Client: My target is a UPAR/Ly6 domain-containing protein from Percomorphaceae, a group of fishes. The site spans several strands, their neighbouring loops and a C-terminal helix.

The target sequence: MMKLIPSLTLIWALSSTAGALQCQTCLNQLCLTTVAQTCSSETSCLTASIQANFSGIITQQIYKACASSSLCPTPGSQTFSGNVGFANAVVSANCCNTDNCNINIIPIPPAQTNNSLKCYTCDLFTSNCNSSVQCRGAEDSCIQATLTTLSSNFLAFGCASRNLCAAASLGNLTSLEGVNATGVSCCGSSLCNTFKTNTTLPTTAAPTTSEAGCRIRLGMIHLLLGLLVFTLC

The starting design, a 74-residue minibinder with two helices: DEKMKRRLMEFKFGLKLLFEILMELAEEIMEKAKENGGGSSEVQQDIQMFQMLYQMFMQILQNYMKMKKEFKKQ

This is the structural model for those sequences.
Amino acid sequence: MMKLIPSLTLIWALSSTAGALQCQTCLNQLCLTTVAQTCSSETSCLTASIQANFSGIITQQIYKACASSSLCPTPGSQTFSGNVGFANAVVSANCCNTDNCNINIIPIPPAQTNNSLKCYTCDLFTSNCNSSVQCRGAEDSCIQATLTTLSSNFLAFGCASRNLCAAASLGNLTSLEGVNATGVSCCGSSLCNTFKTNTTLPTTAAPTTSEAGCRIRLGMIHLLLGLLVFTLC
Amino acid sequence: DEKMKRRLMEFKFGLKLLFEILMELAEEIMEKAKENGGGSSEVQQDIQMFQMLYQMFMQILQNYMKMKKEFKKQ
């Protein structure tokens, strides 16, 4: 027994180091402390510095993780940007492919300035898509999509950077649990995002959560967060 | 006054949306932790995402409650 434990430990360690990248991950919202994480199958490390604005509420956050080639196809820095009227976000991201290469801080994105592009946005409550928003910075495309949650469908029309459009079209944004994006398309001229692609009004037939998902989703965390939402009424 | 009412409705929508996302993400974290172990990169990525979204939810909630109180004073 004792002779096998050192040998198995060495084999396990060699397998981990030989085939797996290590990346820093944040331990807190401000990412003041980090820990190394052994990646599963990811081949890149990511740092993302995020500034989001929801109806005037601004949040600034840092994300560090192992990232797949779909998020990090090449090393280097990118800026993602989007605006759907009631919400906007700018992300400065850096991808690298050596152990713990994402240890450095990336500044929050600077203030973005208006550019020459305008895009349609949809009213959150009426679904009227005749209003427009002024694009900023790297937002060189108009995007349209339908976002579906358990209880809501809404139209996400607005400005997007080309790399955000590419990520959305490949389904990379649908990795967030609880939100499903369909009918994603982008175009490159002002006010080009029209509703021609909607072939059916999305039925709000509550998407039948899968039988297993429905039962699991009634767990203890749902009860606790449900109490927090209680004050909305 | 109409602008304040509009912002309250947007906050309420955002809170409902974030609540649903947080619930789905919490379930995904629990499922992945059972299958892959809580220390896996997928689970840790999801936990970090949950914490980020939870902070956004709490900031919107605090502002919603403050603004709702101010609206009722009118």
């Amino acid at each position: 027994m004792m002779k096998l434990i050192p040998s198995l430990t060495l084999i396990w360690a060699l397998s981990s180091t030989a085939g797996a990248l290590q990346c820093q991950t944040c331990l807190n919202q401000l990412c003041l402390t980090t820990v190394a994480q052994t990646c599963s199958s990811e081949t890149s490390c990511l740092t993302a510095s995020i500034q989001a604005n929801f109806s005037g509420i601004i949040t600034q956050q840092i994300y560090k993780a192992c990232a797949s080639s779909s998020l990090c196809p090449t090393p280097g820095s990118q800026t993602f940007s989007g605006n759907v009227g009631f919400a906007n976000a700018v992300v400065s991201a850096n991808c690298c492919n050596t152990d713990n290469c994402n240890i450095n801080i990336i500044p929050i994105p600077p203030a973005q300035t208006n550019n020459s592009l305008k895009c349609y946005t949809c009213d959150l409550f009426t679904s009227n898509c005749n209003s427009s928003v002024q694009c900023r910075g790297a937002e060189d495309s108009c995007i349209q999509a339908t976002l579906t949650t358990l209880s809501s469908n809404f139209l996400a029309f607005g400005c997007a950077s080309r790399n955000l459009c590419a990520a959305a079209s490949l389904g990379n944004l649908t990795s967030l649990e609880g939100v499903n994006a369909t009918g994603v398309s982008c175009c490159g001229s002002s006010l080009c995002n029209t509703f021609k692609t909607n072939t059916t009004l999305p039925t709000t037939a509550a998407p039948t959560t899968s039988e297993a998902g429905c039962r699991i989703r009634l767990g203890m965390i749902h009860l606790l967060l449900g109490l927090l939402v209680f004050t909305l009424c | 006054d109409e602008k304040m009412k509009r912002r309250l409705m947007e906050f309420k929508f955002g809170l409902k949306l974030l609540f649903e996302i947080l619930m789905e993400l919490a379930e995904e974290i629990m499922e992945k932790a059972k299958e892959n172990g809580g220390g896996s990169s997928e689970v840790q990525q999801d936990i970090q995402m949950f914490q980020m979204l939870y902070q956004m939810f709490m900031q919107i909630l605090q502002n919603y409650m403050k603004m709702k109180k101010e609206f009722k004073k009118q």

Consultant: The structures and binding effects discussed here are a prediction model's plausible guesses, and none has been measured.

Client: What do the binder replacements R6F and M52L do?

Consultant: They are predicted to impair binding severely, so the starting design remains the current lead. Binder Arg6 forms a salt bridge with target Asp123, and binder Met52 lies against target Gln61 and Tyr63. Phenylalanine cannot hydrogen-bond to aspartate, which may matter, but the mutant cannot be placed reliably and neither replacement is isolated.

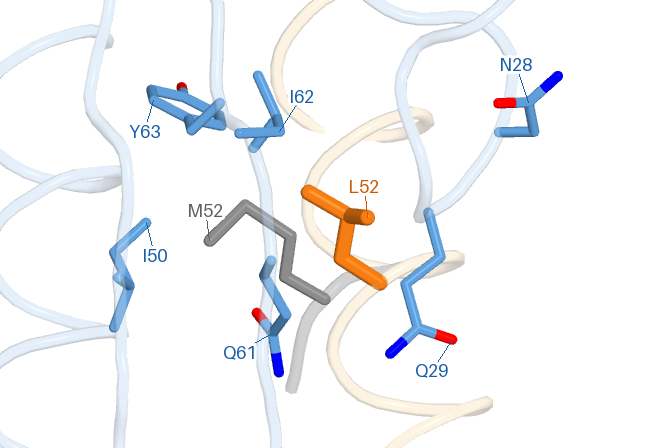
M52L near target Gln61 and Tyr63, with the old side chain gray, the new one orange and target residues blue. Only one of the repeated predictions is pictured each time, with dashes for its possible hydrogen bonds; some don't hold up in repeat predictions, and the text doesn't count them.

Client: And L18F with F19T?

Consultant: This pair is predicted to stabilize the complex and becomes the current lead. In the binder, Leu18 has no stable partner, whereas Phe18 reaches target Phe54. Binder Thr19 keeps target Val229 but gives up Leu225 and Gly226. The new aromatic pairing plausibly helps, though either replacement could be responsible.

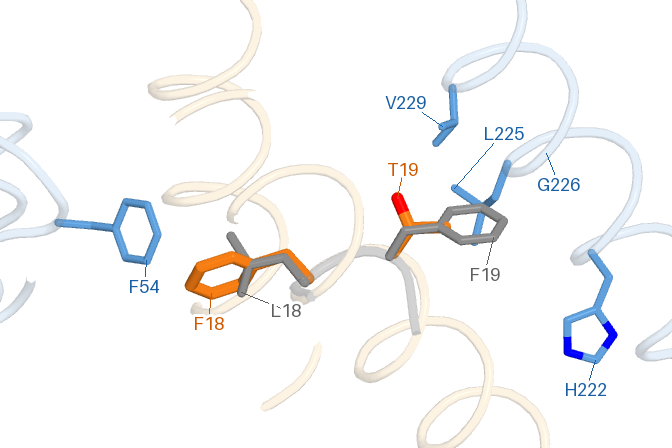
L18F and F19T with target Phe54, Leu225 and Val229.

Client: What about R6Y, E24L and L53V?

Consultant: Binding is predicted to improve, and all three join the current lead. Binder Tyr6 trades the salt bridge with target Asp123 for a hydrogen bond and stays against target Phe125. Binder Leu24 adds contact with target Leu176, a nonpolar neighbour that probably suits leucine better than glutamate. Binder position 53 has little contact before or after.

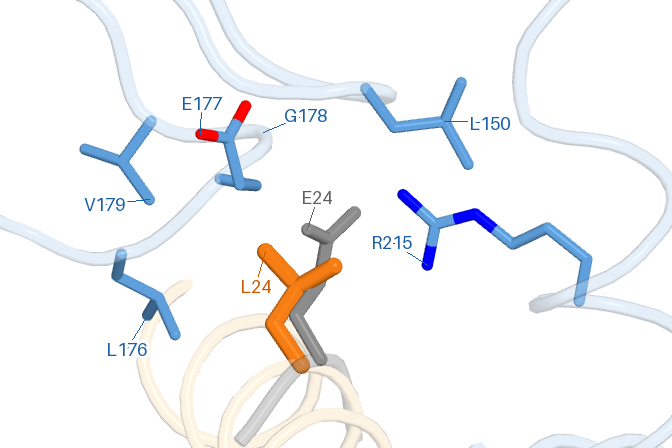
E24L among target Leu150, Leu176 and Gly178.

Client: How do L25R, E31R and K68V fare?

Consultant: They are predicted to destabilize the complex and are dropped. Binder Arg25 reaches target Ser175 and Glu177, but binder positions 24 and 25 both lose target Leu176. Binder Val68 lacks lysine's hydrogen bond to the target Leu232 backbone, and binder position 31 stays unengaged. The losses may outweigh the new polar contacts.

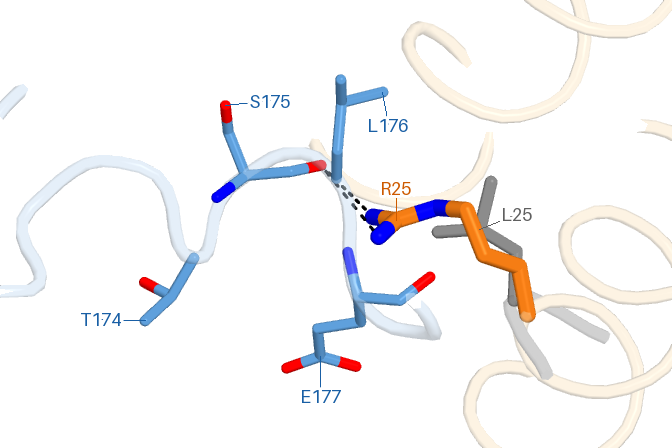
L25R beside target Ser175, Leu176 and Glu177.

Client: And E10A, M23W and L24I?

Consultant: This mutant is predicted to impair binding, so the current lead stands. Binder Trp23 adds target Leu218 and a hydrogen bond to target His222, while binder Ile24 adds target Leu150. However, binder Ala10 loses the hydrogen bond to target Ser55, one possible cause. Extra contacts do not guarantee a gain.

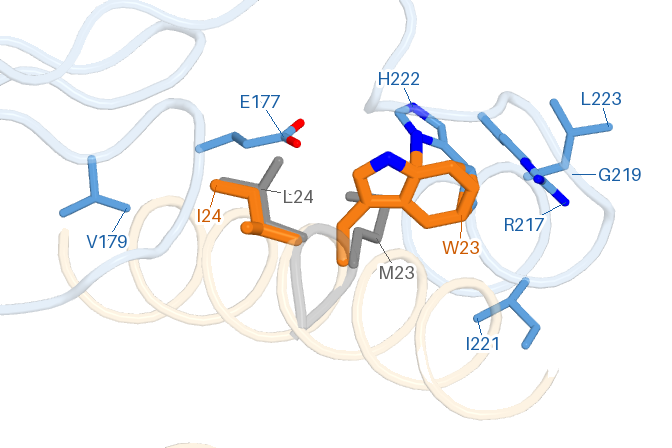
M23W and L24I near target Glu177, Ile221 and His222.

Client: What happens with E10D, L17A and Q44Y?

Consultant: They are predicted to destabilize the complex greatly and are discarded. Binder Asp10 still bonds to target Ser55 but loses target Phe125, as does binder Tyr6. Binder Ala17 no longer reaches target Phe154. Shorter side chains probably leave these rings less covered, and binder Tyr44's new contact with target Thr25 seems not to compensate.

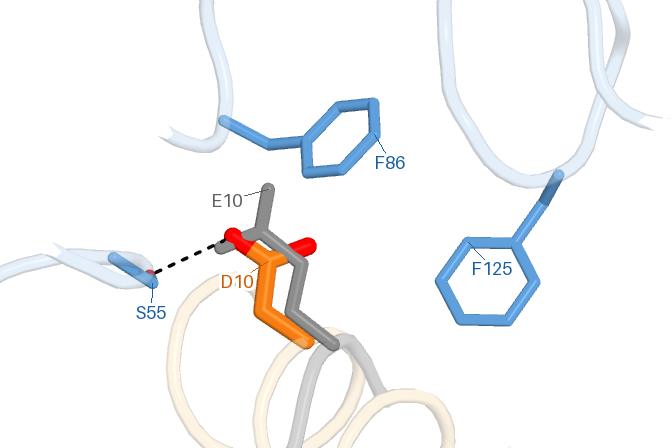
E10D with target Ser55, Phe86 and Phe125.

Client: What of Y6H, R7L and Q51E?

Consultant: Predicted binding is about the same, so the current lead stays. Binder His6 preserves the hydrogen bond to target Asp123 and contact with target Phe125. Binder Leu7 rests on target Ser55 instead of bonding to its backbone, and binder position 51 loses a backbone bond to target Gln29, apparently at little cost.

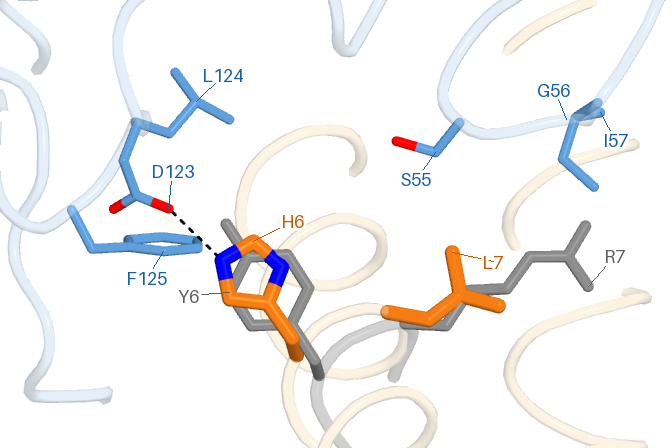
Y6H and R7L near target Ser55, Asp123 and Phe125.

Client: Suppose the replacements are R7K, E27K and E31K?

Consultant: The complex is predicted to be about as stable, and none is kept. Binder Lys7 bonds to the target Ser55 backbone just as arginine does. Binder Lys27 loses target Leu218, and binder Lys31 only grazes target Glu177, suggesting that both positions are peripheral.

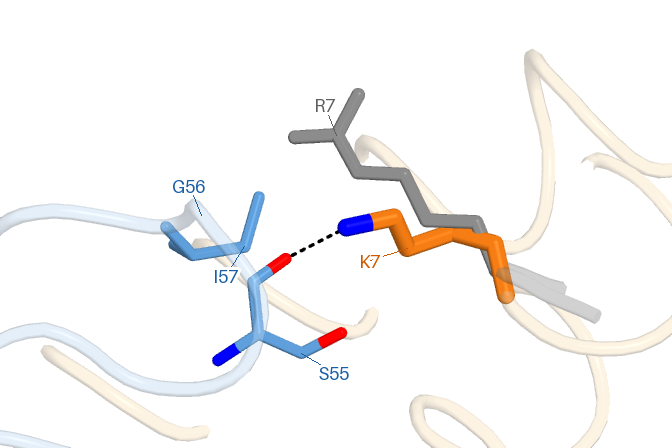
R7K beside target Ser55, Gly56 and Ile57.

Client: And L17Q with I60V?

Consultant: These are predicted to impair binding sharply and are rejected. In the current lead, binder Leu17 covers target Phe154, and binder Ile60 meets target Phe54 and Ile57. Making one polar and the other smaller could erode hydrophobic packing, although the mutant has no trustworthy pose to confirm that.

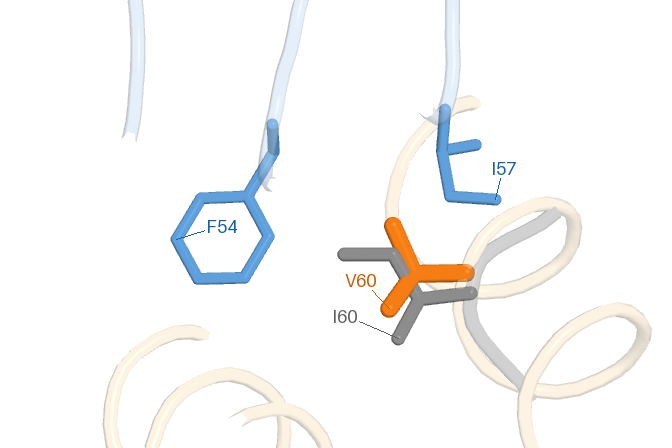
I60V laid onto the current lead's pose, with target Phe54 and Ile57.

Client: How about R7K with D46L?

Consultant: No real change in binding is predicted, and neither is adopted. Binder Lys7 retains the bond to target Ser55, while binder position 46 has no lasting target contact as either residue.

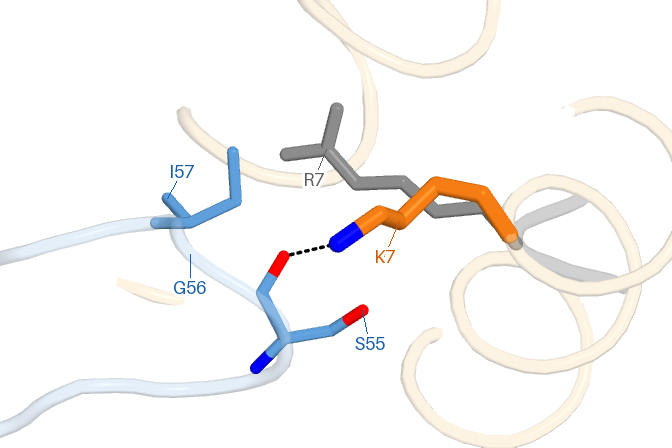
R7K with target Ser55 and Ile57.

Client: What do I21L and Q45A do?

Consultant: They leave predicted stability about level, so the current lead holds. Binder Ala45 gives up hydrogen bonds to target Glu42 and the target Cys66 backbone, so those seem dispensable. Binder position 21 only brushes target Leu176 either way.

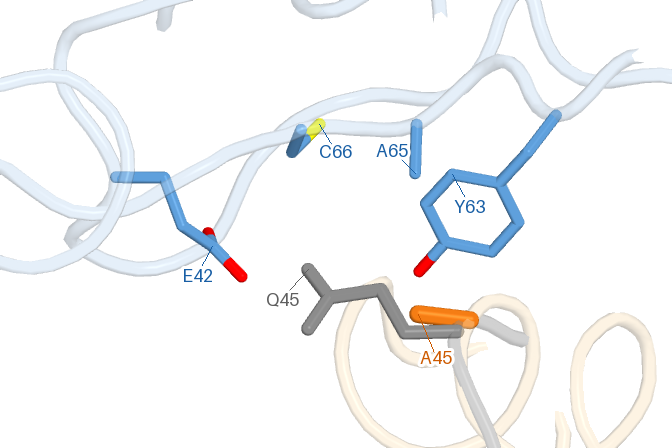
Q45A near target Glu42, Tyr63 and Cys66.

Client: And R7K with Q59N?

Consultant: Predicted binding hardly moves, and the pair is set aside. Binder Lys7 again holds target Ser55. Binder Asn59 gains a hydrogen bond to target Thr59, but binder Met56 loses target Ala52 and Phe54, perhaps cancelling the gain.

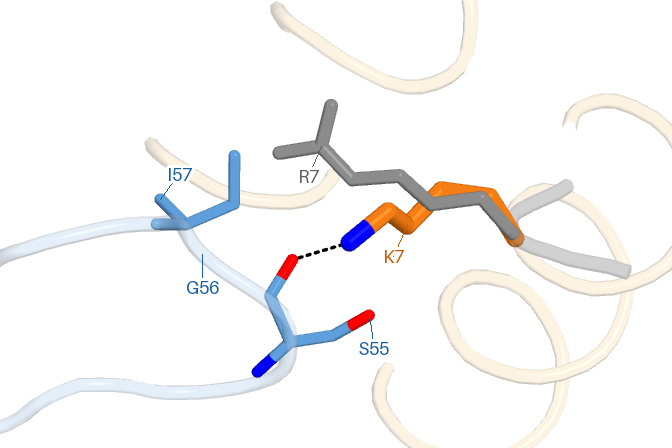
R7K next to target Ser55 and Gly56.

Client: What comes of G14L and M56I?

Consultant: The mutant is predicted to bind much like the current lead, which stays. Binder Leu14 reaches target Phe54 and Phe86, where glycine offers almost nothing. Binder Ile56 loses methionine's contacts with target Ala52 and Ile57, so packing may simply be redistributed.

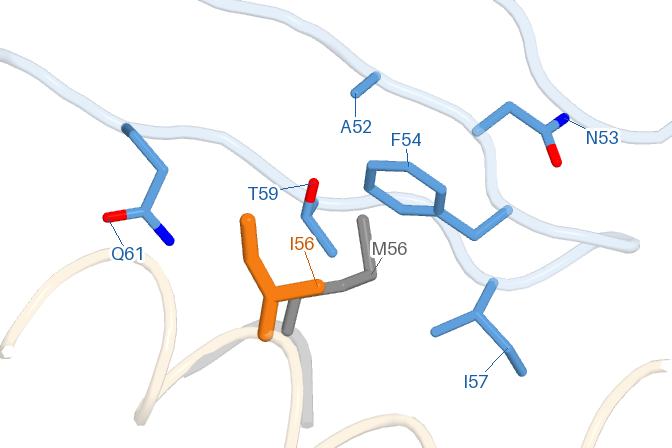
M56I among target Ala52, Phe54, Ile57 and Thr59.

Client: And E20L, E42S and L61M?

Consultant: They are predicted to destabilize the complex drastically and are not kept. Binder Glu20 hydrogen-bonds to target Thr149, Ser151 and the Leu150 backbone, which leucine's side chain cannot do. That is a likely cause, but binder Glu42 also bonds to target Ser40, binder Leu61 touches target Leu232, and the mutant's placement is too uncertain to interpret.

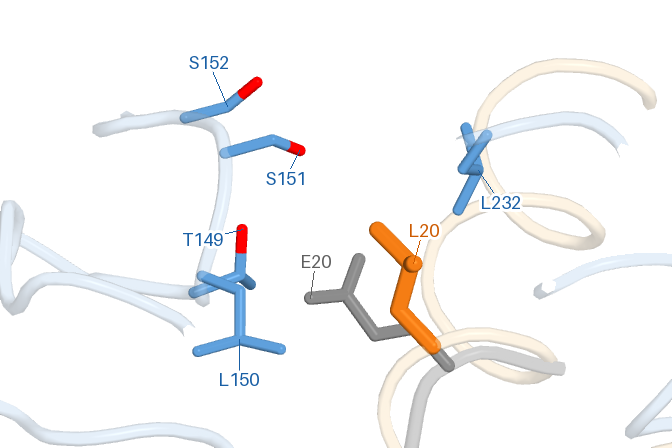
E20L beside target Thr149, Leu150 and Ser151.

Client: How does F11L with E31K compare?

Consultant: It is predicted to be roughly neutral for binding, leaving the current lead in place. Binder Leu11 only skims target Ser55 and Ile57, where phenylalanine packs, and binder Lys31 scarcely reaches target Glu177. The ring seems optional.

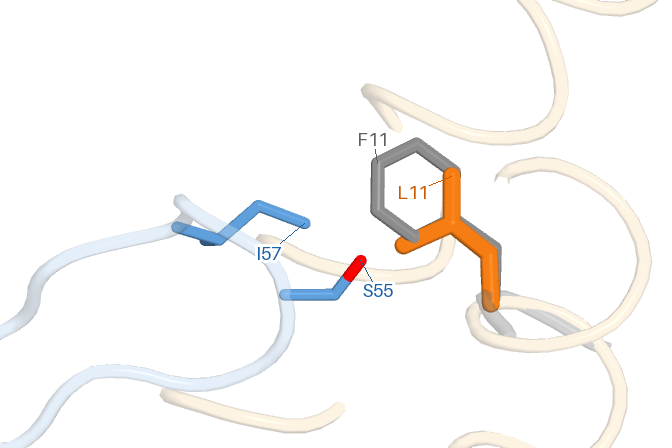
F11L with target Ser55 and Ile57.

Client: What about M23A and Q59N?

Consultant: Predicted stability is essentially unchanged, so neither carries forward. Binder Ala23 keeps target His222 but loses target Leu225, while binder Asn59 again bonds to target Thr59. Bulk at binder position 23 appears unnecessary.

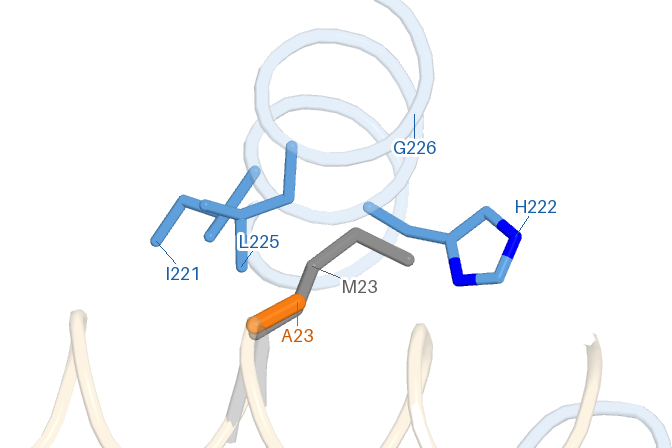
M23A facing target His222 and Leu225.

Client: And S40N with E42K?

Consultant: Similar binding is predicted, and the current lead remains. Binder Asn40 hydrogen-bonds to target Ser40, and binder Lys42 turns a like-charge pairing with target Glu42 into a salt bridge, though losing its own bond to that serine. The contacts do not clearly explain the lack of gain.

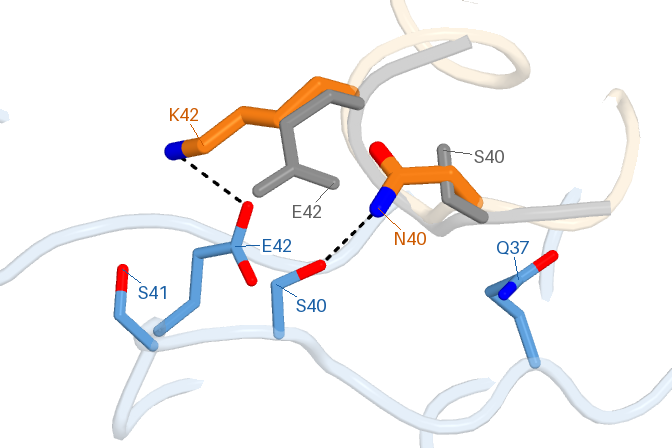
S40N and E42K near target Gln37, Ser40 and Glu42.

Client: What do Y6R and R7Q give?

Consultant: They make little difference to predicted binding and are not adopted. Binder Arg6 restores the salt bridge with target Asp123, and binder Gln7 bonds to both the backbone and side chain of target Ser55. This hints that tyrosine alone does not explain the earlier gain.

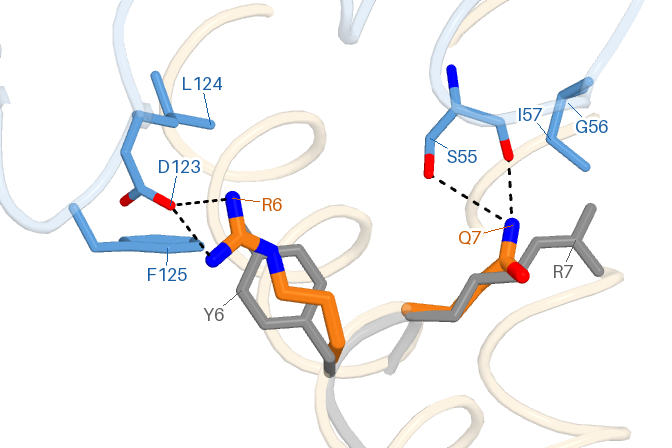
Y6R and R7Q with target Ser55, Asp123 and Phe125.

Client: Which design is best overall?

Consultant: The predictions favor the one carrying R6Y, L18F, F19T, E24L and L53V, whose interface is modelled with confidence.

Its sequence: DEKMKYRLMEFKFGLKLFTEILMLLAEEIMEKAKENGGGSSEVQQDIQMFQMVYQMFMQILQNYMKMKKEFKKQ

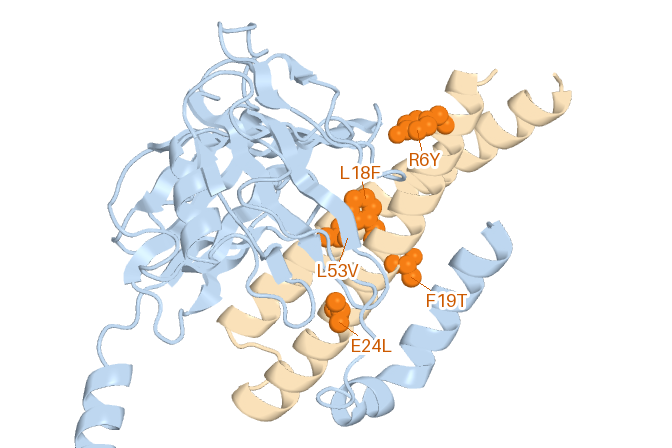
The final complex, with the target pale blue, the binder pale orange and side chains that differ from the start as orange spheres.

Client: So what does this target want from a binder?

Consultant: The predictions favor nonpolar cover for its hydrophobic residues: binder Leu17 on target Phe154, binder Phe18 and Ile60 on target Phe54, and binder Leu24 and Leu25 on target Leu176. They also favor specific polar partners. Binder Glu20 bonds to the target loop from Thr149 to Ser151, and binder Glu10 spans target Ser55 and Phe125. At binder position 6, tyrosine, histidine or arginine can each bond to target Asp123 while touching target Phe125.

Binder positions 7, 31, 45, 46 and 59 look tolerant. The predictions argue against shortening binder residues 10, 17 or 60, putting polar side chains at 17 or 25, and removing hydrogen-bonding groups at 6 or 20. Because every mutant combines replacements, each of these assignments remains an inference.